The target is the FAD assembly factor SdhE from Hyphomicrobiales.

Target sequence: MDMESDAHTVRLRRLKFRAWHRGIREMDLIFGRFADARLAELDEADLAAFEVLLDEQDKDVFSWYCGEVPLPPEHDTPFFAKLRAFPVHQM

Starting binder sequence: PISYKDFYKLIKELYPDEDEELLEDMTAYYYRQYRRMASTGSPEIKAAILSKLPPKIRKLLKKLLNQ

Predicted starting complex, target first:
């Protein structure tokens, strides 16, 4: 019998851990602060998109976030729009 | 130096009720920090790494590096 009752909670704890443990400070702030503020309200599509984005290199994500490099189609999602709109700098 | 496998056992002892997948994520990250601390000659880098660690992990890593 699976730990079904705790599975969602564990997934969110894993996402939050991964969001805060990046390779560069700017990405810690972008991902980590977003996760602290919004993670509990994300639906399944947003959670899946977040997980996929967390597998990318910080350099690439930051270049997409800043608009220096076009957003790849696989990351052109409602989730990424939410991430980019989140006010990280007021921390 | 302690192996990754033995390090995992120590992390699991600190968090015995934690999900196995999260334990794996934690172990990978904290073992990497341990390796960075063990390989650097800079007290400033060691201090910066330690300051960002949870108390249980900080105590563990200090113990491993001083043995």
């Amino acid at each position: 019998m699976d730990m079904e009752s705790d599975a969602h909670t564990v997934r969110l704890r894993r996402l939050k851990f991964r969001a805060w443990h990046r390779g560069i400070r700017e990405m810690d702030l972008i991902f980590g602060r977003f996760a602290d503020a919004r993670l509990a309200e994300l639906d399944e599509a947003d959670l899946a998109a977040f997980e996929v984005l967390l597998d990318e290199q910080d350099k690439d994500v930051f270049s997409w976030y800043c608009g220096e490099v076009p957003l790849p189609p696989e990351h052109d999602t409602p989730f990424f729009a939410k991430l980019r709109a989140f006010p990280v700098h007021q921390m | 130096p302690i192996s990754y496998k033995d390090f995992y056992k120590l992390i699991k002892e600190l968090y015995p009720d934690e999900d196995e997948e999260l334990l794996e994520d934690m172990t990978a990250y904290y073992y990497r920090q341990y390796r960075r601390m063990a390989s650097t000659g800079s007290p400033e880098i060691k201090a910066a790494i330690l300051s960002k660690l949870p108390p249980k992990i900080r105590k563990l890593l200090k113990k491993l590096l001083n043995q």

All structures and binding outcomes below came from computational prediction, not from measurement.

## Design 1

E18R/E21D produced a large predicted loss against the starting binder, the first template. The binder's Glu18, in a loop, had formed a salt bridge with target Arg13, while Glu21 in helix 2 had packed and paired with target Arg14. The variant could not be placed reliably. Arg18 probably set like charges against each other, though the shorter Asp21 may also have contributed.

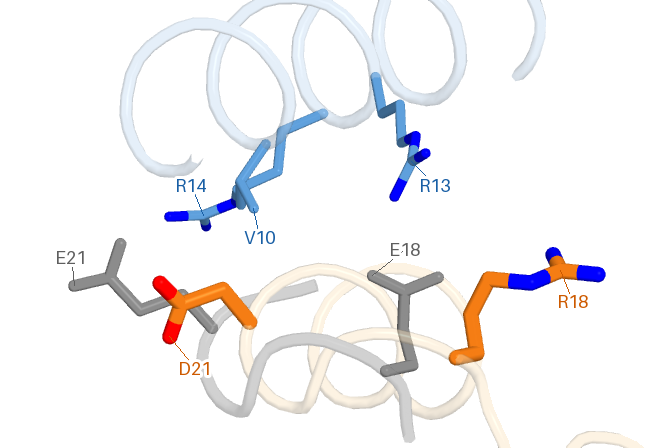
E18R/E21D near target Val10, Arg13 and Arg14, with old side chains in gray, new ones in orange and target residues in blue. Dashes in these pictures mark polar contacts in a single prediction; the description keeps to bonds found in a majority of the models.

## Design 2

With L22S/D25S, the modelled interaction got much weaker. Both helix 2 residues had rested against target Arg14 and Phe17, and Asp25 had also made a salt bridge with that arginine. No dependable binding arrangement emerged, plausibly because serine offers neither leucine's nonpolar bulk nor aspartate's charge.

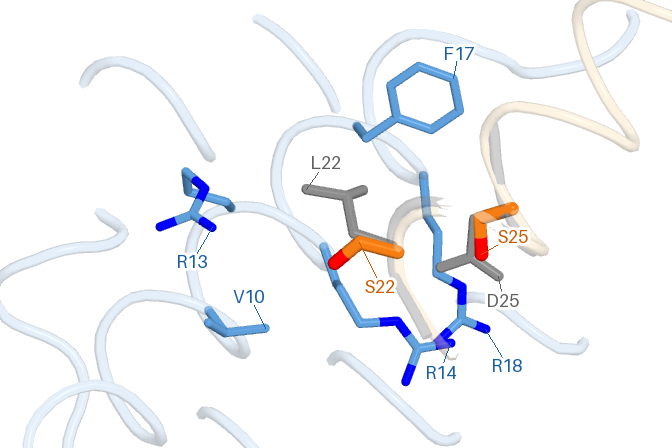
L22S/D25S overlaid on the template's pose, near target Arg14 and Phe17.

## Design 3

D19S/Y30N was predicted to be strongly deleterious. In the template, loop residue Asp19 lay against target Val10, and Tyr30 in helix 2 against target Phe17. The variant's position was uncertain. Losing an aromatic partner for Phe17 could explain this, as could losing an acid near the target's arginines.

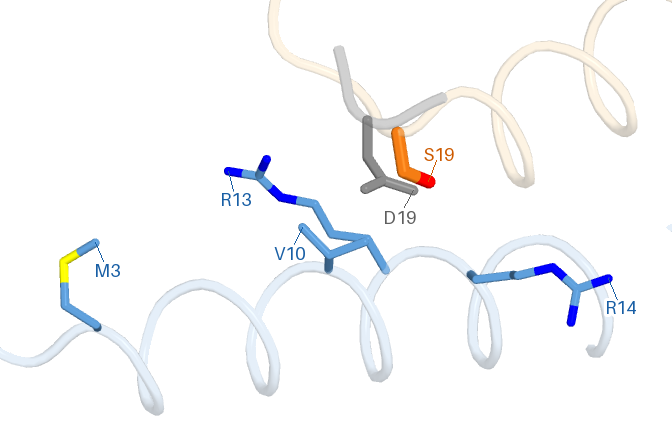
D19S near target Val10, Arg13 and Arg14.

## Design 4

L22P/Y30H also brought a large predicted loss, with no reliable placement. Both original side chains had touched target Phe17, and Leu22 had touched Arg14 too. Proline lacks the backbone NH needed for helical hydrogen bonding and may have distorted helix 2, while histidine is smaller and more polar than tyrosine.

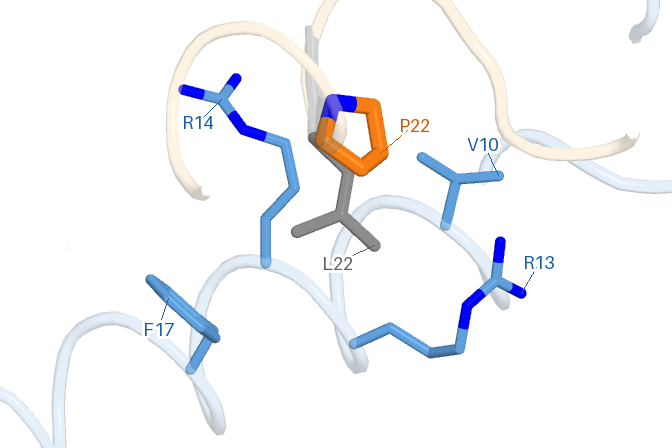
L22P superimposed on the template's pose, beside target Arg14 and Phe17.

## Design 5

E18D/E21D weakened the modelled interaction. It shortened the acids that had paired with target Arg13 and Arg14, and left the binding geometry unresolved. The loss was smaller than in design 1, which differed only in having Arg18, suggesting that this position preferred a negative charge to a positive one.

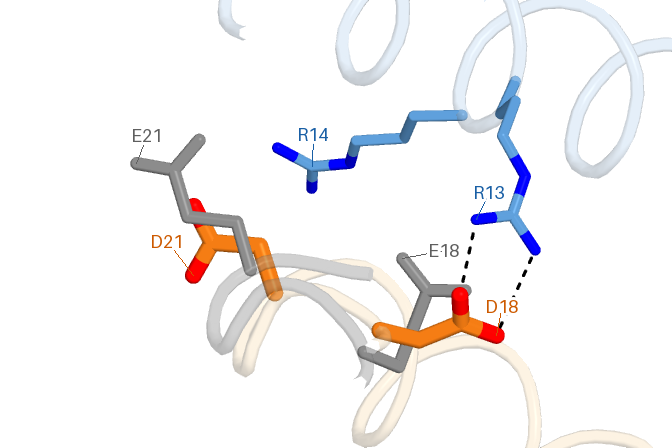
E18D/E21D beside target Arg13 and Arg14.

## Design 6

A28R/P54K was predicted to be beneficial and became the template. Neither binder position, 28 in helix 2 or 54 in a loop, touched the target consistently before or after. The contacts therefore did not explain the gain.

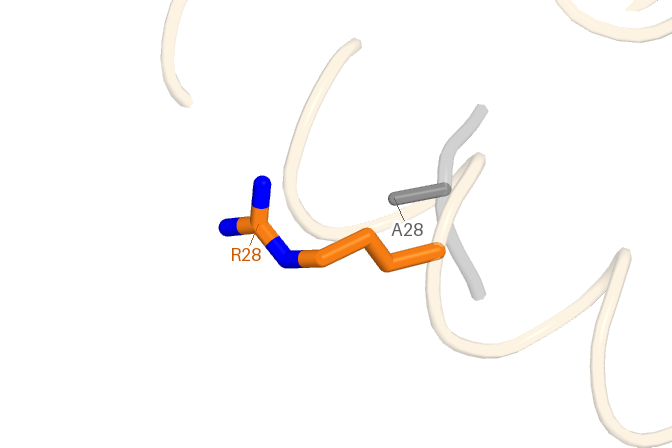
A28R, with no target residue near enough to be drawn.

## Design 7

K12A/E21L strengthened the modelled interaction and was carried forward. Position 12 in helix 1 had no lasting target contact either way. Leu21 gave up the salt bridge with target Arg14 but still packed against it, so that charge pair was apparently dispensable. Leucine may have suited the hydrocarbon stretch of the arginine, although its effect was not separated from that of K12A.

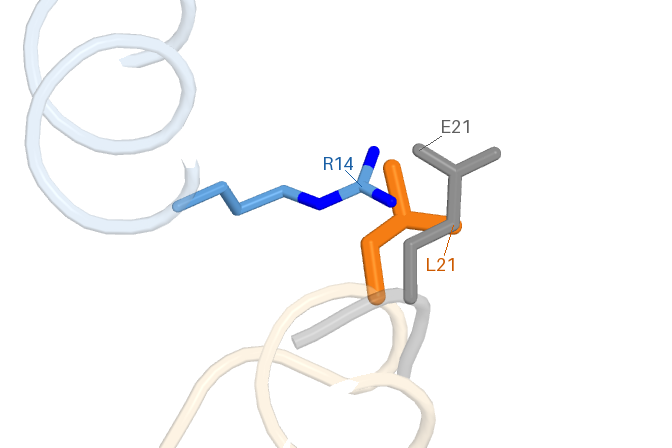
E21L next to target Arg14.

## Design 8

For E18D/M26E, the predicted loss was large. Binder Glu18 had paired with target Arg13, and Met26 in helix 2 had packed against target Phe17. The variant had no well-defined placement. A likely difficulty was putting a carboxylate, which is costly to strip of water, where a nonpolar chain had met the ring.

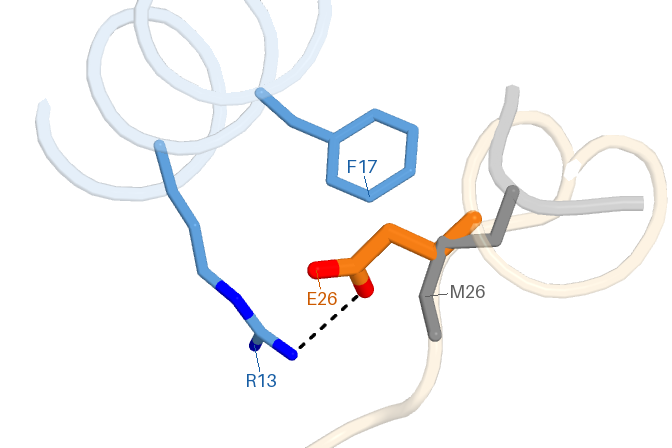
M26E near target Arg13 and Phe17.

## Design 9

The modelled interaction became far weaker with L22R/M26K. In the template, Leu22 nestled against target Arg13, Arg14 and Phe17, with Met26 also on Phe17. The new complex was too uncertain to read, but positive charges would be expected to fit poorly in a nonpolar contact bordered by arginines.

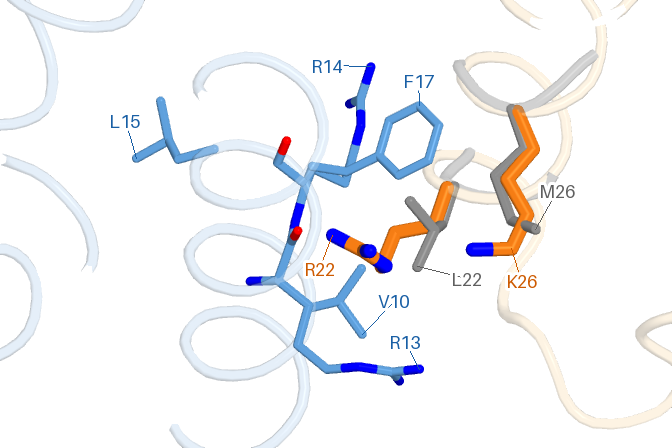
L22R/M26K laid onto the template's pose, near target Arg13, Arg14 and Phe17.

## Design 10

L21W/M26F was predicted to be highly deleterious. Aromatic rings replaced the binder side chains lying against target Arg14 and Phe17, and no trustworthy arrangement resulted. Both positions stayed hydrophobic, so the trouble may have been the size and rigidity of one or both rings.

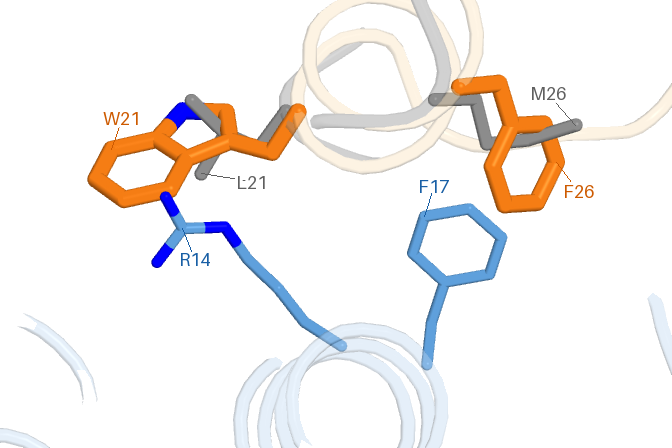
L21W/M26F beside target Arg14 and Phe17.

## Design 11

Y4R/E20P/I57D/N66G gave a predicted gain and became the next template. Binder positions 4, 20 and 66 had no persistent target contacts before or after. In helix 4, Asp57 made a hydrogen bond to target His21, where Ile57 had made no stable contact.

The binder's unchanged Lys54 now formed a hydrogen bond to the backbone of target Trp20 and a salt bridge with target Asp28, while binder Lys52 lost its bridge to that aspartate. This added polar anchoring may explain the gain, but no single change could be credited.

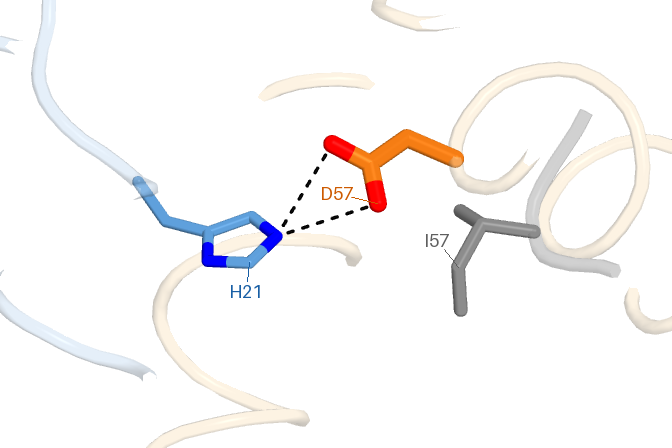
I57D next to target His21, with the previous binder laid onto the new pose.

## Design 12

D19E/L21I/M26Q/K54R led to a large predicted loss. The replaced residues had contacted target Val10, Arg14, Phe17 and the Trp20/Asp28 patch, respectively. With the variant's placement in doubt, the cause was unclear. Polar glutamine against Phe17 was one candidate, and β-branched isoleucine in helix 2 was another.

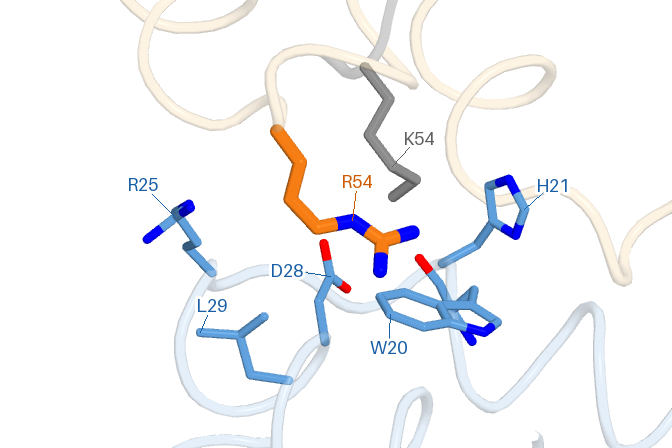
K54R overlaid on the template's pose, near target Trp20, Arg25 and Asp28.

## Design 13

R28S/K54P was predicted to be deleterious. Binder position 28 still had no regular target contact. Restoring proline at 54 removed the lysine's links to target Trp20 and Asp28, and the hydrogen bond from binder Asp57 to target His21 disappeared too. This suggested that the loop helped seat the neighbouring helix, although R28S may have had an indirect effect.

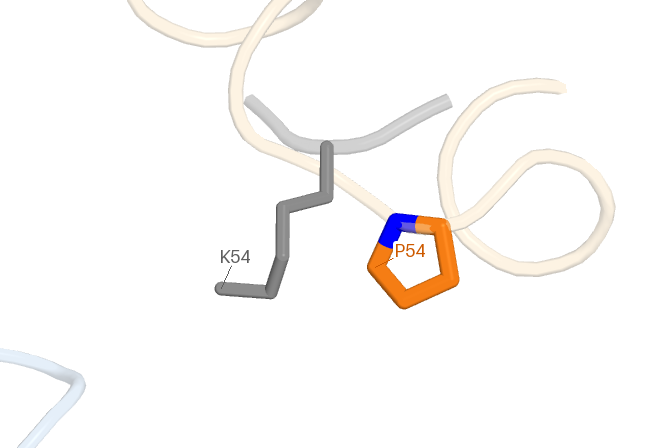
K54P with the previous binder laid onto the new pose, and no target residue close enough to show.

## Design 14

E18I/D19T/D25V/K54I made the modelled interaction much weaker, and the binder could not be positioned with confidence. Glu18, Asp25 and Lys54 had formed salt bridges with target Arg13, Arg14 and Asp28, respectively. Asp19 had touched target Val10, and Asp25 had also leaned on Phe17 and Arg18. Stripping so much acidity from the face opposite the arginines was a plausible cause.

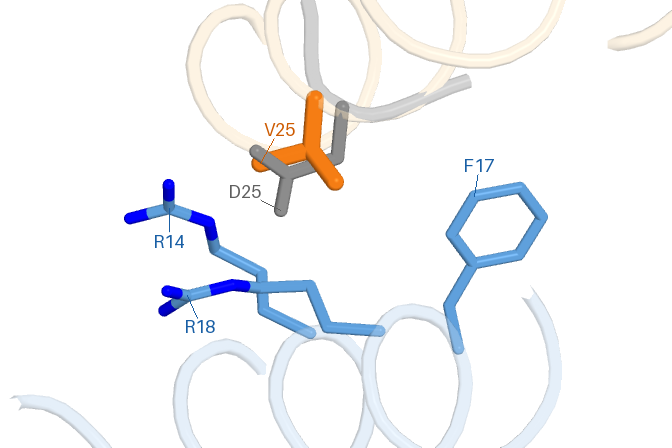
D25V superimposed on the template's pose, near target Arg14, Phe17 and Arg18.

## Design 15

A large predicted loss followed E18Q/L21F. Gln18 only grazed target Arg13, where glutamate had formed a salt bridge, while Phe21 kept packing against target Arg14. Glutamine is about the size of glutamate, so the missing charge was a reasonable suspect, though the bulkier ring at 21 could have shared the blame.

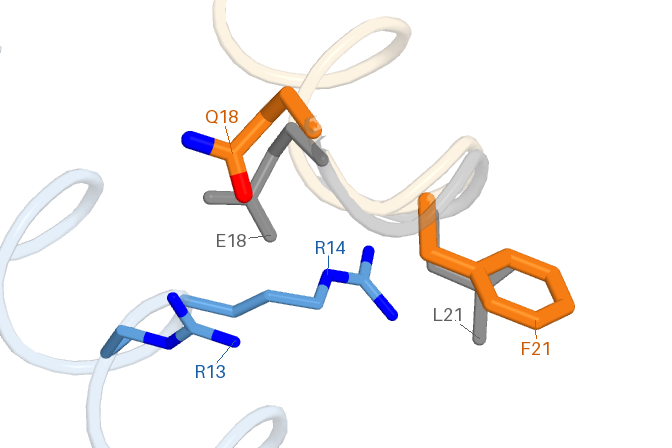
E18Q/L21F beside target Arg13 and Arg14.

## Design 16

D19L/L22E was predicted to be strongly deleterious and yielded no reliable complex. Binder Asp19 had contacted target Val10, and Leu22 had contacted Arg14 and Phe17. Although glutamate can pair with arginine, position 22 probably needed a nonpolar surface for Phe17, consistent with the losses when it carried serine or arginine.

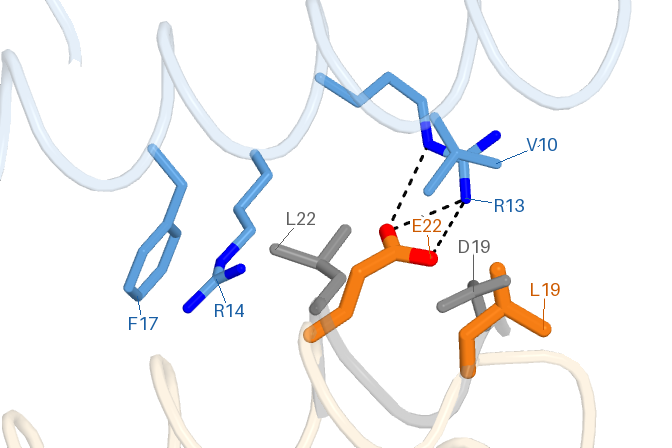
D19L/L22E near target Val10, Arg14 and Phe17.

## Design 17

With M26R/Y29L/Y30F/D57A, the modelled interaction weakened sharply. Binder Met26, Tyr29 and Tyr30 had clustered around target Phe17, while Tyr29 had packed against target His21 and Asp57 had hydrogen-bonded to it. The new contacts could not be established. Disturbing both sites at once may have been too much, particularly as alanine's side chain cannot hydrogen-bond.

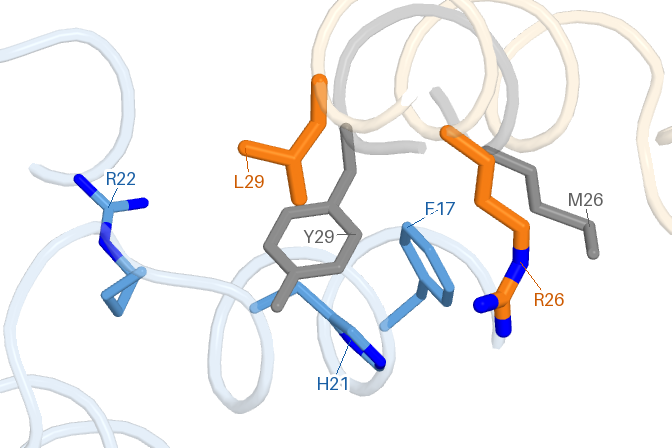
M26R/Y29L laid onto the template's pose, near target Phe17, His21 and Arg22.

## Design 18

E18D/L21E/M26I/Y30F resulted in a large predicted loss. Asp18 kept the salt bridge to target Arg13, Glu21 packed against target Arg14 and restored that bridge, and Ile26 still touched target Phe17. However, Phe30 no longer held a target contact, and the unchanged Leu22 came away from Phe17. The charge pairs apparently could not make up for poorer packing around the ring.

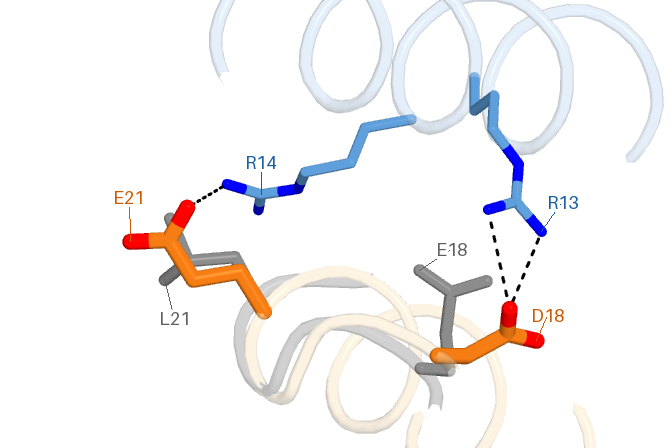
E18D/L21E beside target Arg13 and Arg14.

## Design 19

E44A/K54W was predicted to be beneficial and was kept. Position 44 in helix 3 had no sustained target contact in either form. Trp54 lost the lysine's salt bridge and its hydrogen bond to the Trp20 backbone, but packed against target Trp20, Arg25, Asp28 and Leu29 and hydrogen-bonded to Asp28.

Binder Lys52 also gained a backbone hydrogen bond with target Arg25, while binder Asp25 stopped touching target Arg18. The indole's broad surface and NH donor probably suited this partly nonpolar patch, although K54W was not tried alone.

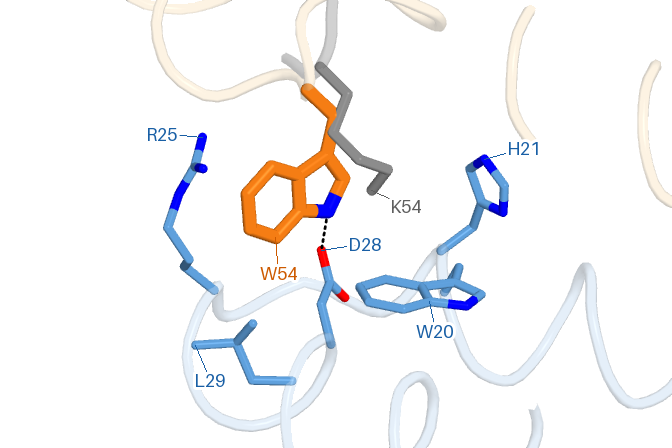
K54W among target Trp20, Arg25, Asp28 and Leu29.

## The final design

Design 19 was the best overall, with a confidently modelled interface and a large predicted gain over the start. It carried Y4R/K12A/E20P/E21L/A28R/E44A/P54W/I57D/N66G.

Final binder sequence: PISRKDFYKLIAELYPDEDPLLLEDMTRYYYRQYRRMASTGSPAIKAAILSKLWPKDRKLLKKLLGQ

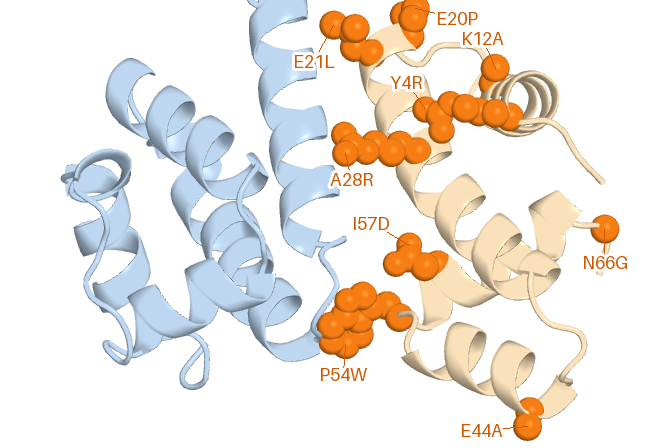
The final complex, with the target in pale blue, the binder in pale orange and side chains that differ from the start as orange spheres.

The predictions favored a closely fitted surface around target Phe17, built from binder Leu22, Met26, Tyr29 and Tyr30. Every design that altered this group fared much worse, whether it added charge, polarity or a different hydrophobic shape, although each carried more than one change.

Facing the target's arginines, the predictions favored acids at binder positions 18 and 25, paired with Arg13 and Arg14, along with Asp19 beside target Val10. Position 21 did not need a charge, and leucine served there in the best designs. Positive residues at 18, 22 or 26, aromatic rings at 21 and proline at 22 appeared only in predicted losses, so they look best avoided.

At the other end of the interface, the favored arrangement had a hydrogen-bonding partner for target His21, supplied by binder Asp57, and tryptophan at 54 against target Trp20, Arg25, Asp28 and Leu29, supported by the backbone bond between binder Lys52 and target Arg25. The predicted gains came from designs that left the residues around Phe17 intact and made their changes at the edges or away from the interface.